Scientist: The target is a TetR family transcriptional regulator from Actinomycetes.

Target sequence: MCADRPYHHGDLRNRLLERAELALREHGVEQLSLRQLARDAGVTHNAPSRHFADKQALLDALAVTGFQRLGAALDAVAGEAEPLPFEGRFRVLARAYLDFALENPALLSLMFARKHSPTGGTEMGAAVMTAFTLPVTLTADAQSRGEIIDGDPLRIGWTVAIALQGLASFVTAGLVGDDGVDALLNETVTNLIHGLHPRP

Starting binder: DDDDEFEEALEELSELASDDDAKEIYEFLSKFDFEELKEILEFSKDPKILAKLKTPKERRAYVRAVGLLRMFLQYNYGEDFN

Structure prediction before any mutation:
């Protein structure tokens, strides 16, 4: 029998983050309150200060969790897509990103708002770095094989990110109905891929 | 010389990339300034380095290492690095 782990700050911290994500989804960032989250978690109103110095620290921790989950979602599909040529791998990653964005609109908005927060520190940087390394390596690998245009894979990544973020925003805003999302994603990705084909 | 230093940095980064410890990788890259990181990235583009790697696992670790370096540069210096 393994030694028991103490149930201390780690268990409460995770419970507070779970409650905070739910509150973010239901009420938005402005309504988040450490005191209310403590009440909802069944602890004293002072207990959260041992884990989060203030609301900004809570928001940073939520954003870090968000980038870690996005990275995990992309990694999960990457193995499945590995045997495909670049275009197939690109479509699968674009779908995973869009699904994450549509399932987590408030969290995604928070992630980008906090991405460079002055209090995010090394943990934020590590989460952001590792979340997007797979798309960057996919792009650079395709370039090395002549499958797409030469250039800085990060700038190509900007073009792709702008398009997918725009699509996610329009869907979230209700400009694209549920039945149209798949078709518009497919068309968007097709146009992006055509723009990336090598030029004579 | 500087090439030896850059090669050692890439080797260590590749080993860290195999272990997938995100904070350790970020802390390692933080030891270098912007100009050093740019030089390491430019050095990493030499196709002879990839050609020397003998296994698919080594090649994947190296490719991931270079990707991590690119993302670290973008995260910390993005708009200014162009």
């Amino acid at each position: 029998m393994c030694a028991d782990r103490p149930y201390h700050h780690g268990d409460l911290r995770n419970r507070l983050l779970e409650r905070a994500e739910l509150a973010l989804r239901e009420h938005g960032v402005e309504q988040l309150s450490l005191r209310q989250l403590a009440r909802d978690a069944g602890v004293t109103h002072n207990a959260p200060s041992r884990h989060f110095a203030d609301k900004q620290a809570l928001l940073d921790a939520l954003a870090v969790t968000g980038f870690q989950r996005l990275g995990a979602a992309l990694d999960a599909v990457a193995g499945e897509a590995e045997p495909l040529p670049f275009e197939g791998r690109f479509r699968v990653l674009a779908r995973a990103y869009l699904d994450f964005a549509l399932e987590n609109p408030a969290l995604l908005s928070l992630m980008f708002a906090r991405k460079h927060s002055p209090t995010g520190g090394t943990e934020m940087g590590a989460a952001v770095m590792t979340a997007f390394t797979l798309p960057v390596t996919l792009t650079a690998d395709a370039q090395s094989r002549g499958e797409i245009i030469d250039g800085d894979p990060l700038r190509i990544g900007w073009t792709v990110a702008i398009a997918l973020q725009g699509l996610a925003s329009f869907v979230t805003a209700g400009l694209v109905g549920d039945d149209g999302v798949d078709a518009l994603l497919n068309e968007t990705v097709t146009n992006l891929i055509h723009g990336l084909h090598p030029r004579p | 010389d500087d090439d030896d230093e850059f090669e050692e940095a890439l080797e260590e980064l590749s080993e860290l990339a195999s272990d997938d410890d995100a904070k350790e990788i970020y802390e390692f890259l933080s030891k270098f300034d912007f100009e050093e990181l740019k030089e390491i990235l430019e050095f990493s583009k030499d196709p002879k380095i990839l050609a020397k790697l003998k296994t698919p696992k080594e090649r994947r670790a190296y490719v991931r290492a270079v990707g991590l370096l690119r993302m670290f540069l973008q995260y910390n210096y993005g708009e200014d690095f162009n």

Colleague: All structures and binding changes here come from computation on predicted interfaces, not from measurement.

Scientist: The first design makes Ile25Leu and Leu68Lys in the binder. Both original residues touch target Met129, and Leu68 also meets target Thr133. Verdict on the pair?

Colleague: Predicted to be detrimental. Both replacements keep those contacts, but binder Ala22 leaves target Thr130 and binder Phe72 leaves target Met129. A charge beside that methionine may be unwelcome, though either mutation could be responsible.

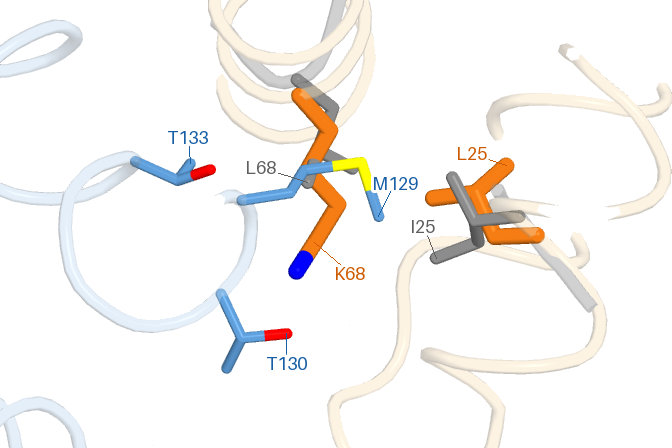
Leu68Lys and Ile25Leu near target Met129, Thr130 and Thr133, with old side chains gray, new ones orange and target residues blue. Each close-up shows one of several predicted models, with close polar atoms joined by dashes; the text follows the consensus of the predictions, so the two can differ.

Scientist: Met71, in binder helix 5, rests against target Met129, Phe132, Thr133 and Val136. How would you classify Met71Pro?

Colleague: Strongly affinity-reducing, by prediction. Proline retains only Met129 and Val136, and binder Val63 loses target Thr137. Lacking a backbone NH, proline probably disturbs the helix as well.

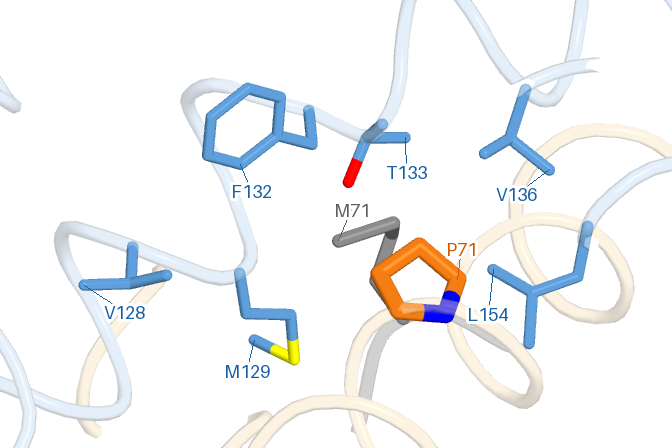
Met71Pro beside target Met129, Phe132, Thr133 and Val136.

Scientist: Is binding impaired by Met71Tyr, at that same patch?

Colleague: Yes, severely in the model. No reliable bound arrangement emerges. The rigid, bulky ring may not fit where flexible methionine does.

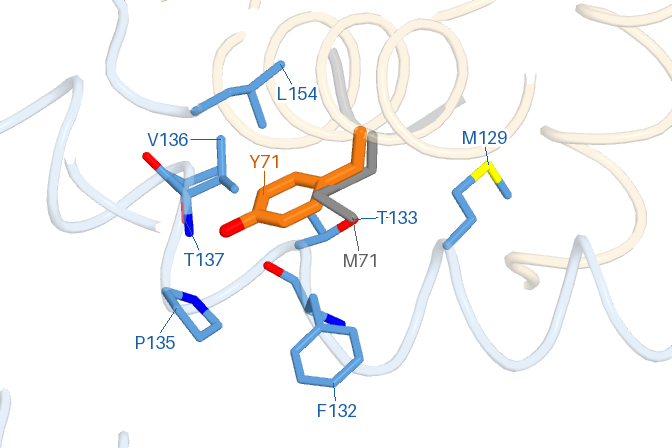
Met71Tyr, overlaid on the earlier pose, near target Met129, Phe132 and Val136.

Scientist: Binder Tyr75 touches target Lys115, His116, Gly125 and Val128. Its hydroxyl hydrogen-bonds to the Lys115 backbone, and its own backbone to His116. Verdict on Tyr75Trp?

Colleague: Detrimental, as computed. Tryptophan keeps Lys115, Val128 and the His116 bond and reaches target Phe132, but the Lys115 hydrogen bond goes. The binder shifts, and its Arg70 leaves target Val136 and Pro153. The hydroxyl may help hold it in position.

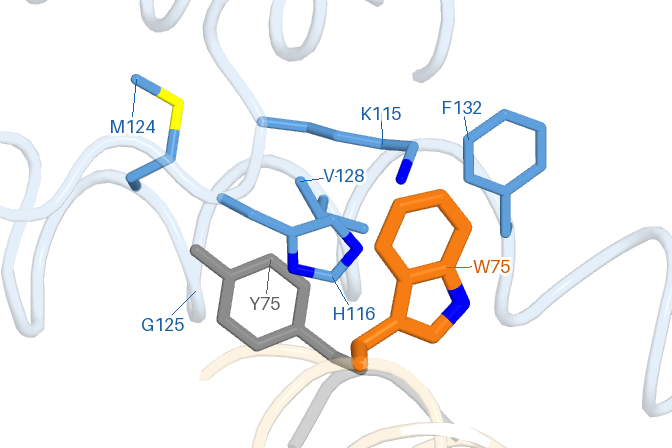
Tyr75Trp among target Lys115, His116, Val128 and Phe132.

Scientist: How do you classify Arg64Ile with Tyr75Phe? Arg64 only grazes target Thr130, Thr133 and Thr137, while Tyr75 supplies that hydroxyl.

Colleague: Predicted to be sharply affinity-reducing. Ile64 meets target Thr137 and Ala140, and Phe75 lacks the bond to target Lys115. The binder moves, its Arg60 pairing with target Asp141 but nearing the like-charged target Arg145. Either mutation could contribute.

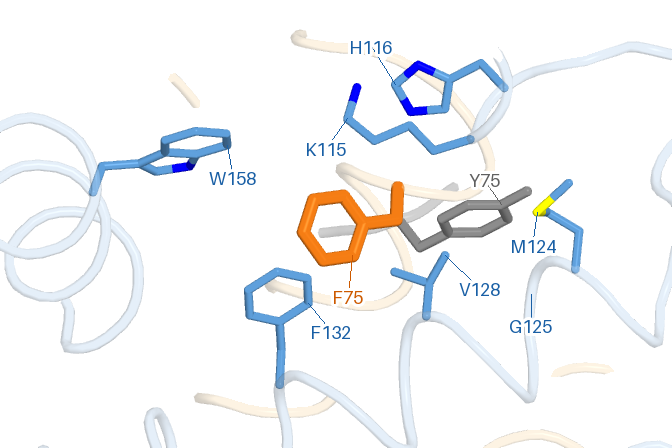
Tyr75Phe with target Lys115, His116, Val128 and Phe132.

Scientist: Tyr26, in binder helix 2, lies against target Thr122, Gly125, Ala126 and Met129. Is binding impaired by Tyr26Trp together with Tyr75Phe?

Colleague: Yes, modelled binding weakens. Trp26 keeps the same partners, while Phe75 loses target Gly125 and the bond to target Lys115, and the binder shifts again. The missing hydroxyl is a recurring suspect, though it isn't isolated here.

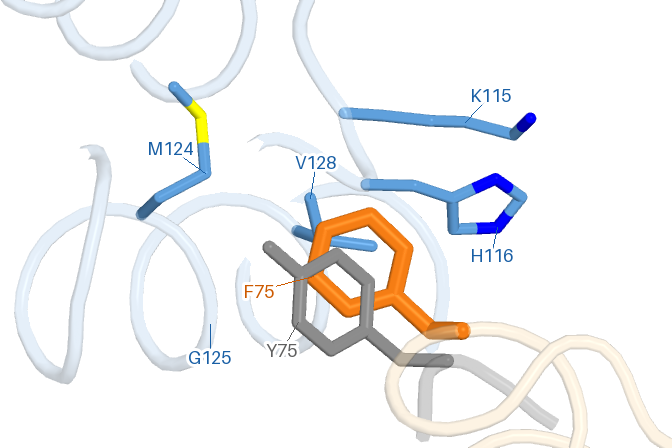
Tyr75Phe near target Lys115, His116, Gly125 and Val128.

Scientist: Verdict on Phe6Ala with Val63Phe? Phe6, in helix 1, has no lasting target contact, and Val63, in helix 5, touches target Thr137.

Colleague: Predicted to be beneficial, so this replaces the starting design as the running best. Phe63 spreads over target Ala140, Asp141 and Ser144, and its backbone hydrogen-bonds to Thr137. Binder Arg59 gains a hydrogen bond to Ser144, though binder Gln74 leaves target Leu154. The ring's wider coverage plausibly helps, but Phe6Ala may share the credit.

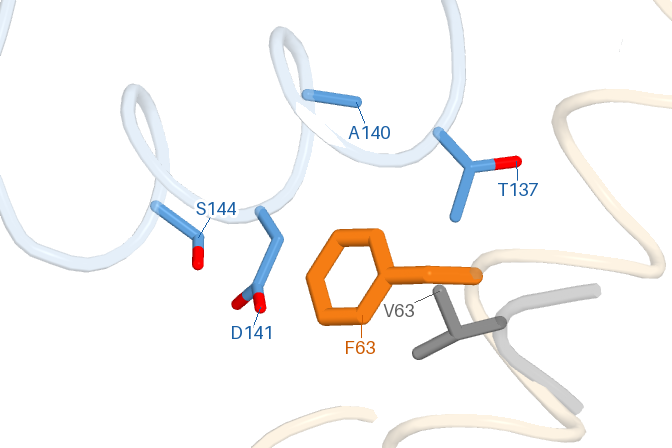
Val63Phe against target Thr137, Ala140, Asp141 and Ser144.

Scientist: On that new background, how would you classify Arg64Ile alone? The arginine still just brushes target Thr130, Thr133 and Thr137.

Colleague: Greatly affinity-reducing in the predictions, with no dependable placement of the binder. Such faint contacts don't explain so large an effect.

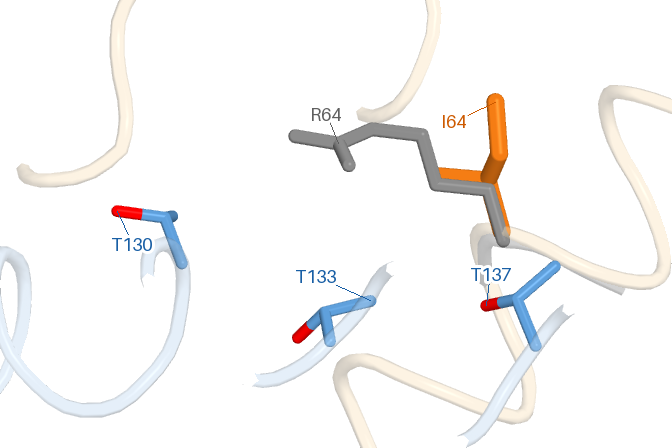
Arg64Ile, overlaid on the earlier pose, beside target Thr130, Thr133 and Thr137.

Scientist: Is binding impaired by Tyr75Ser with Asn82His? Tyr75 bonds to target Lys115 and His116, and Asn82, at the binder's tail, skims target Asp152.

Colleague: Yes, the predicted loss is large. Ser75 scarcely reaches target His116 and Val128, and His82 only grazes target Arg155. Serine is probably too short to stand in for tyrosine despite its hydroxyl, although the tail changes too.

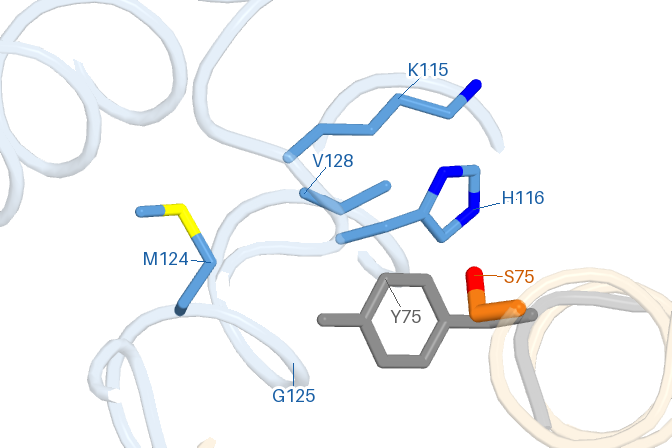
Tyr75Ser near target Lys115, His116 and Val128.

Scientist: Verdict on Phe63Ala with Gly67Ala? Phe63 covers target Ala140, Asp141 and Ser144, while Gly67, a helical turn away, lightly touches target Thr133, Val136 and Thr137.

Colleague: Detrimental in the model. Ala63 keeps only Ala140, and Ala67 reaches target Pro153. Binder Arg59 loses its bonds to Asp141 and Ser144, though binder Arg64 pairs with Asp141. Losing the ring may cost more than the new contacts return, but Ala67 could also matter.

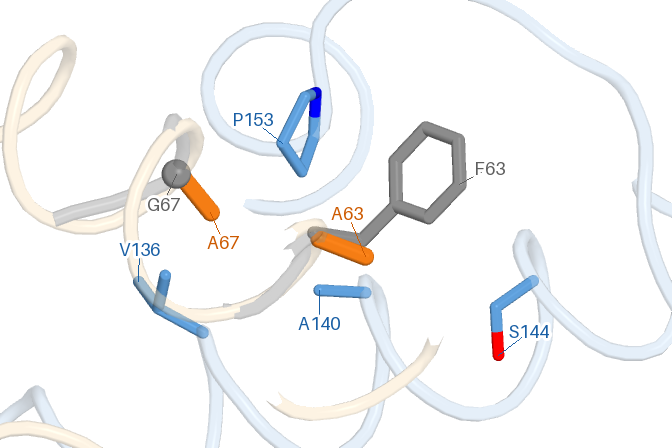
Phe63Ala and Gly67Ala, with the old binder overlaid on the new pose, near target Val136, Ala140, Ser144 and Pro153.

Scientist: How do you classify Glu27Ala with Leu68Phe? Glu27 hardly meets target Thr122, and Leu68 sits on target Met129, Thr130 and Thr133.

Colleague: Expected to be affinity-reducing. Ala27 has no stable contact, and Phe68 loses Thr130. Binder Ala22, Lys23 and Met71 lose target Thr130, Thr122 and Met129, respectively. The ring may crowd its neighbours, though its effect isn't separated from Glu27Ala.

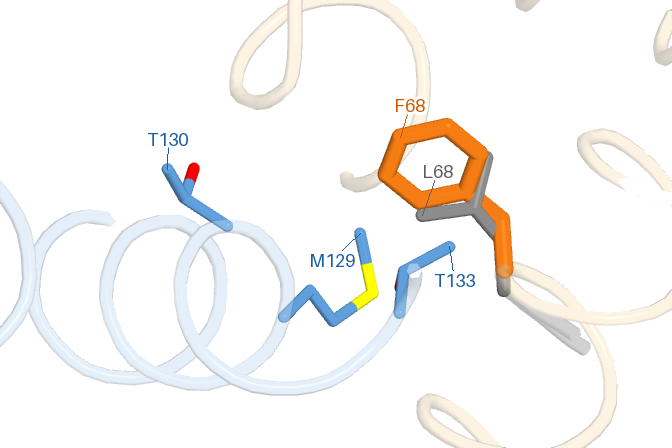
Leu68Phe beside target Met129, Thr130 and Thr133.

Scientist: Is binding impaired by Phe81Lys with Asn82His? Phe81 leans on target Leu154, and Asn82 skims target Asp152.

Colleague: No, predicted binding is about preserved, and the running best stays. Lys81 holds no contact, and His82 brushes target Lys115 and Trp158. This end of the binder seems to contribute little.

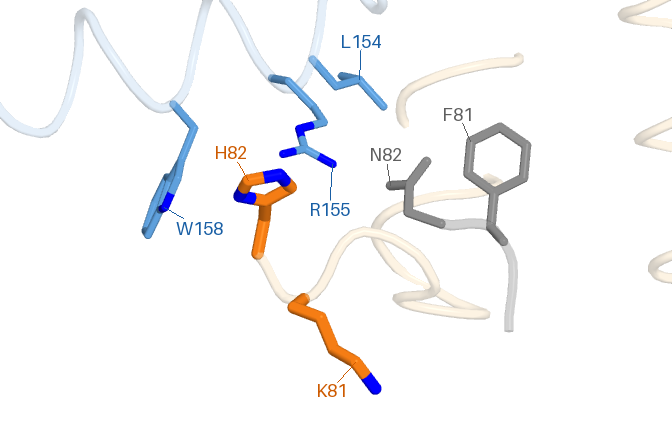
Phe81Lys and Asn82His, with the old binder overlaid on the new pose, near target Leu154, Arg155 and Trp158.

Scientist: Phe72, in binder helix 5, presses on target Met129. Verdict on Phe72Trp?

Colleague: Highly detrimental, by prediction. Trp72 still touches Met129, but binder Ile25 no longer does, and binder Lys23 and Tyr75 lose their packing against target Thr122 and Lys115. The larger ring may push its neighbours out of place.

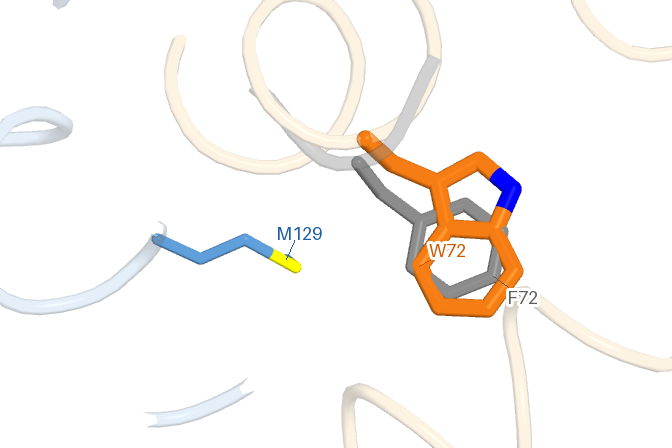
Phe72Trp against target Met129.

Scientist: How would you classify Phe63Leu with Met71Val? Phe63 spans target Ala140, Asp141 and Ser144, and Met71 meets target Met129, Phe132, Thr133 and Val136.

Colleague: Roughly neutral as computed, so neither is carried forward. Leu63 keeps only Asp141, while Val71 keeps all but Thr133. Smaller hydrophobic residues seem tolerable here, at least together. Unlike proline at 71, valine still reaches Phe132.

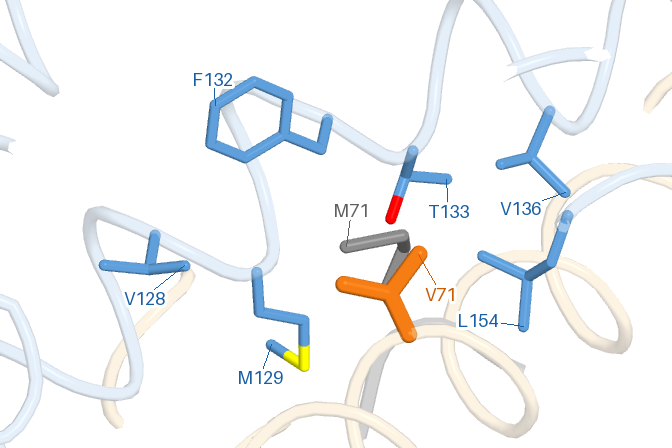
Met71Val among target Met129, Phe132, Thr133 and Val136.

Scientist: Is binding impaired by Phe72Val, which replaces the ring lying on target Met129?

Colleague: Yes, predicted binding falls steeply. Val72 still touches Met129, but the binder shifts, and its Ala22, Lys23 and Ile25 lose target Thr130, Thr122 and Met129. With both larger and smaller residues faring poorly, phenylalanine's shape probably helps seat helix 2.

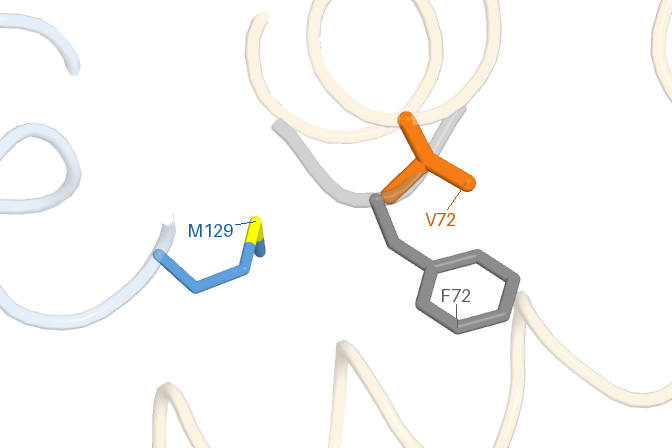
Phe72Val against target Met129.

Scientist: Arg70, in binder helix 5, lies along target Val136, Pro153 and Leu154. Verdict on Arg70Tyr?

Colleague: Predicted to be beneficial, and it becomes the running best. Tyr70 keeps those partners, and binder Gln74 regains Leu154, while binder Met71 loses target Thr133. An aromatic ring likely suits this nonpolar patch better than a charged side chain.

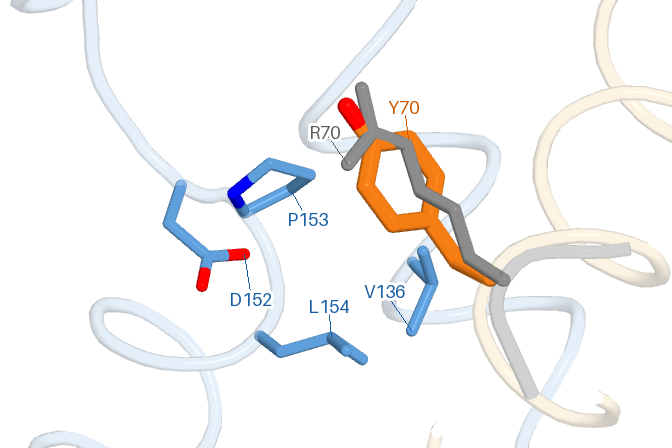
Arg70Tyr beside target Val136, Pro153 and Leu154.

Scientist: How do you classify Gly67Ser? The glycine makes only glancing contact with target Thr133, Val136 and Thr137.

Colleague: Affinity-reducing in the model. Ser67 touches Val136 and hydrogen-bonds to Thr137, but binder Phe63 loses its own Thr137 bond and binder Tyr70 leaves Val136. The new contacts appear to displace more useful ones.

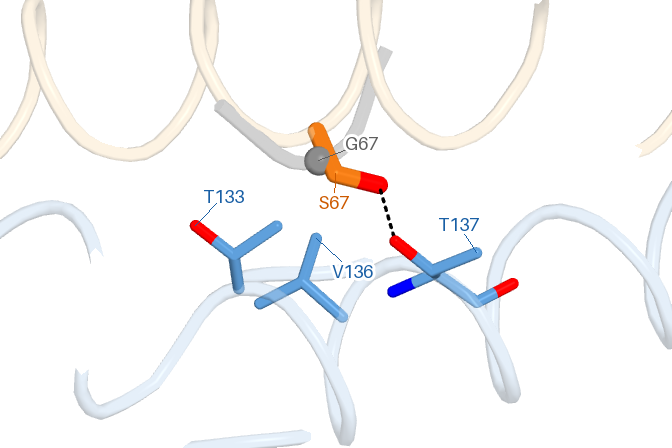
Gly67Ser near target Thr133, Val136 and Thr137.

Scientist: Is binding impaired by Gly67Asp, facing those same target residues?

Colleague: Yes, heavily, by prediction, and no trustworthy bound structure emerges. There is probably too little room for aspartate, and burying its charge would be costly.

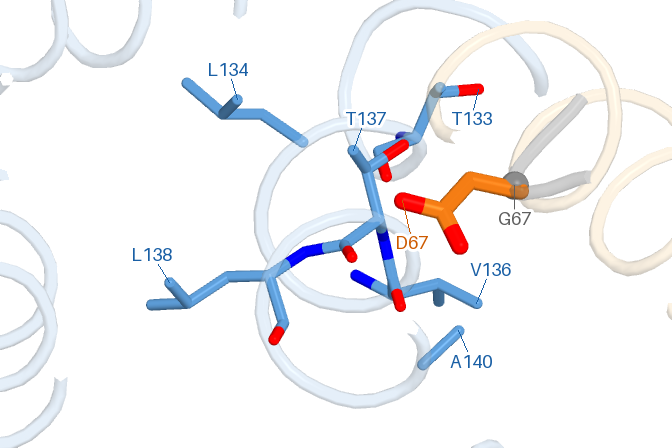
Gly67Asp, overlaid on the earlier pose, near target Thr133, Val136 and Thr137.

Scientist: Which design is best overall?

Colleague: The one carrying Phe6Ala, Val63Phe and Arg70Tyr. Its predicted binding is far better than the starting design's, and its interface is modelled with confidence.

Final sequence: DDDDEAEEALEELSELASDDDAKEIYEFLSKFDFEELKEILEFSKDPKILAKLKTPKERRAYFRAVGLLYMFLQYNYGEDFN

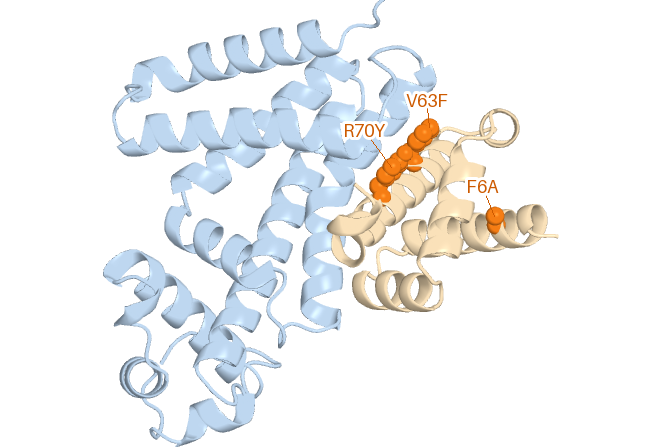
The final complex, with the target pale blue, the binder pale orange and side chains that differ from the start as orange spheres.

Scientist: What does this target want from a binder?

Colleague: The predictions favor a closely fitted, mostly hydrophobic face along the target helix bearing Met129. Binder Ile25, Tyr26, Leu68, Met71 and Phe72 surround that methionine, with phenylalanine preferred at 72. They favor tyrosine at 75, for its ring and its bond to the target Lys115 backbone, and tyrosine at 70, against target Val136, Pro153 and Leu154. Binder position 63 appears to want a sizeable hydrophobic residue near target Ala140 and Asp141. Binder Gly67 and Arg64 are best kept despite their faint contacts.

They disfavor proline or tyrosine at 71, tryptophan or valine at 72, and serine or aspartate at 67. Every design that replaces binder Tyr75 is predicted to bind less well, as are those with lysine or phenylalanine at 68, though the evidence at 68 comes only from paired mutations.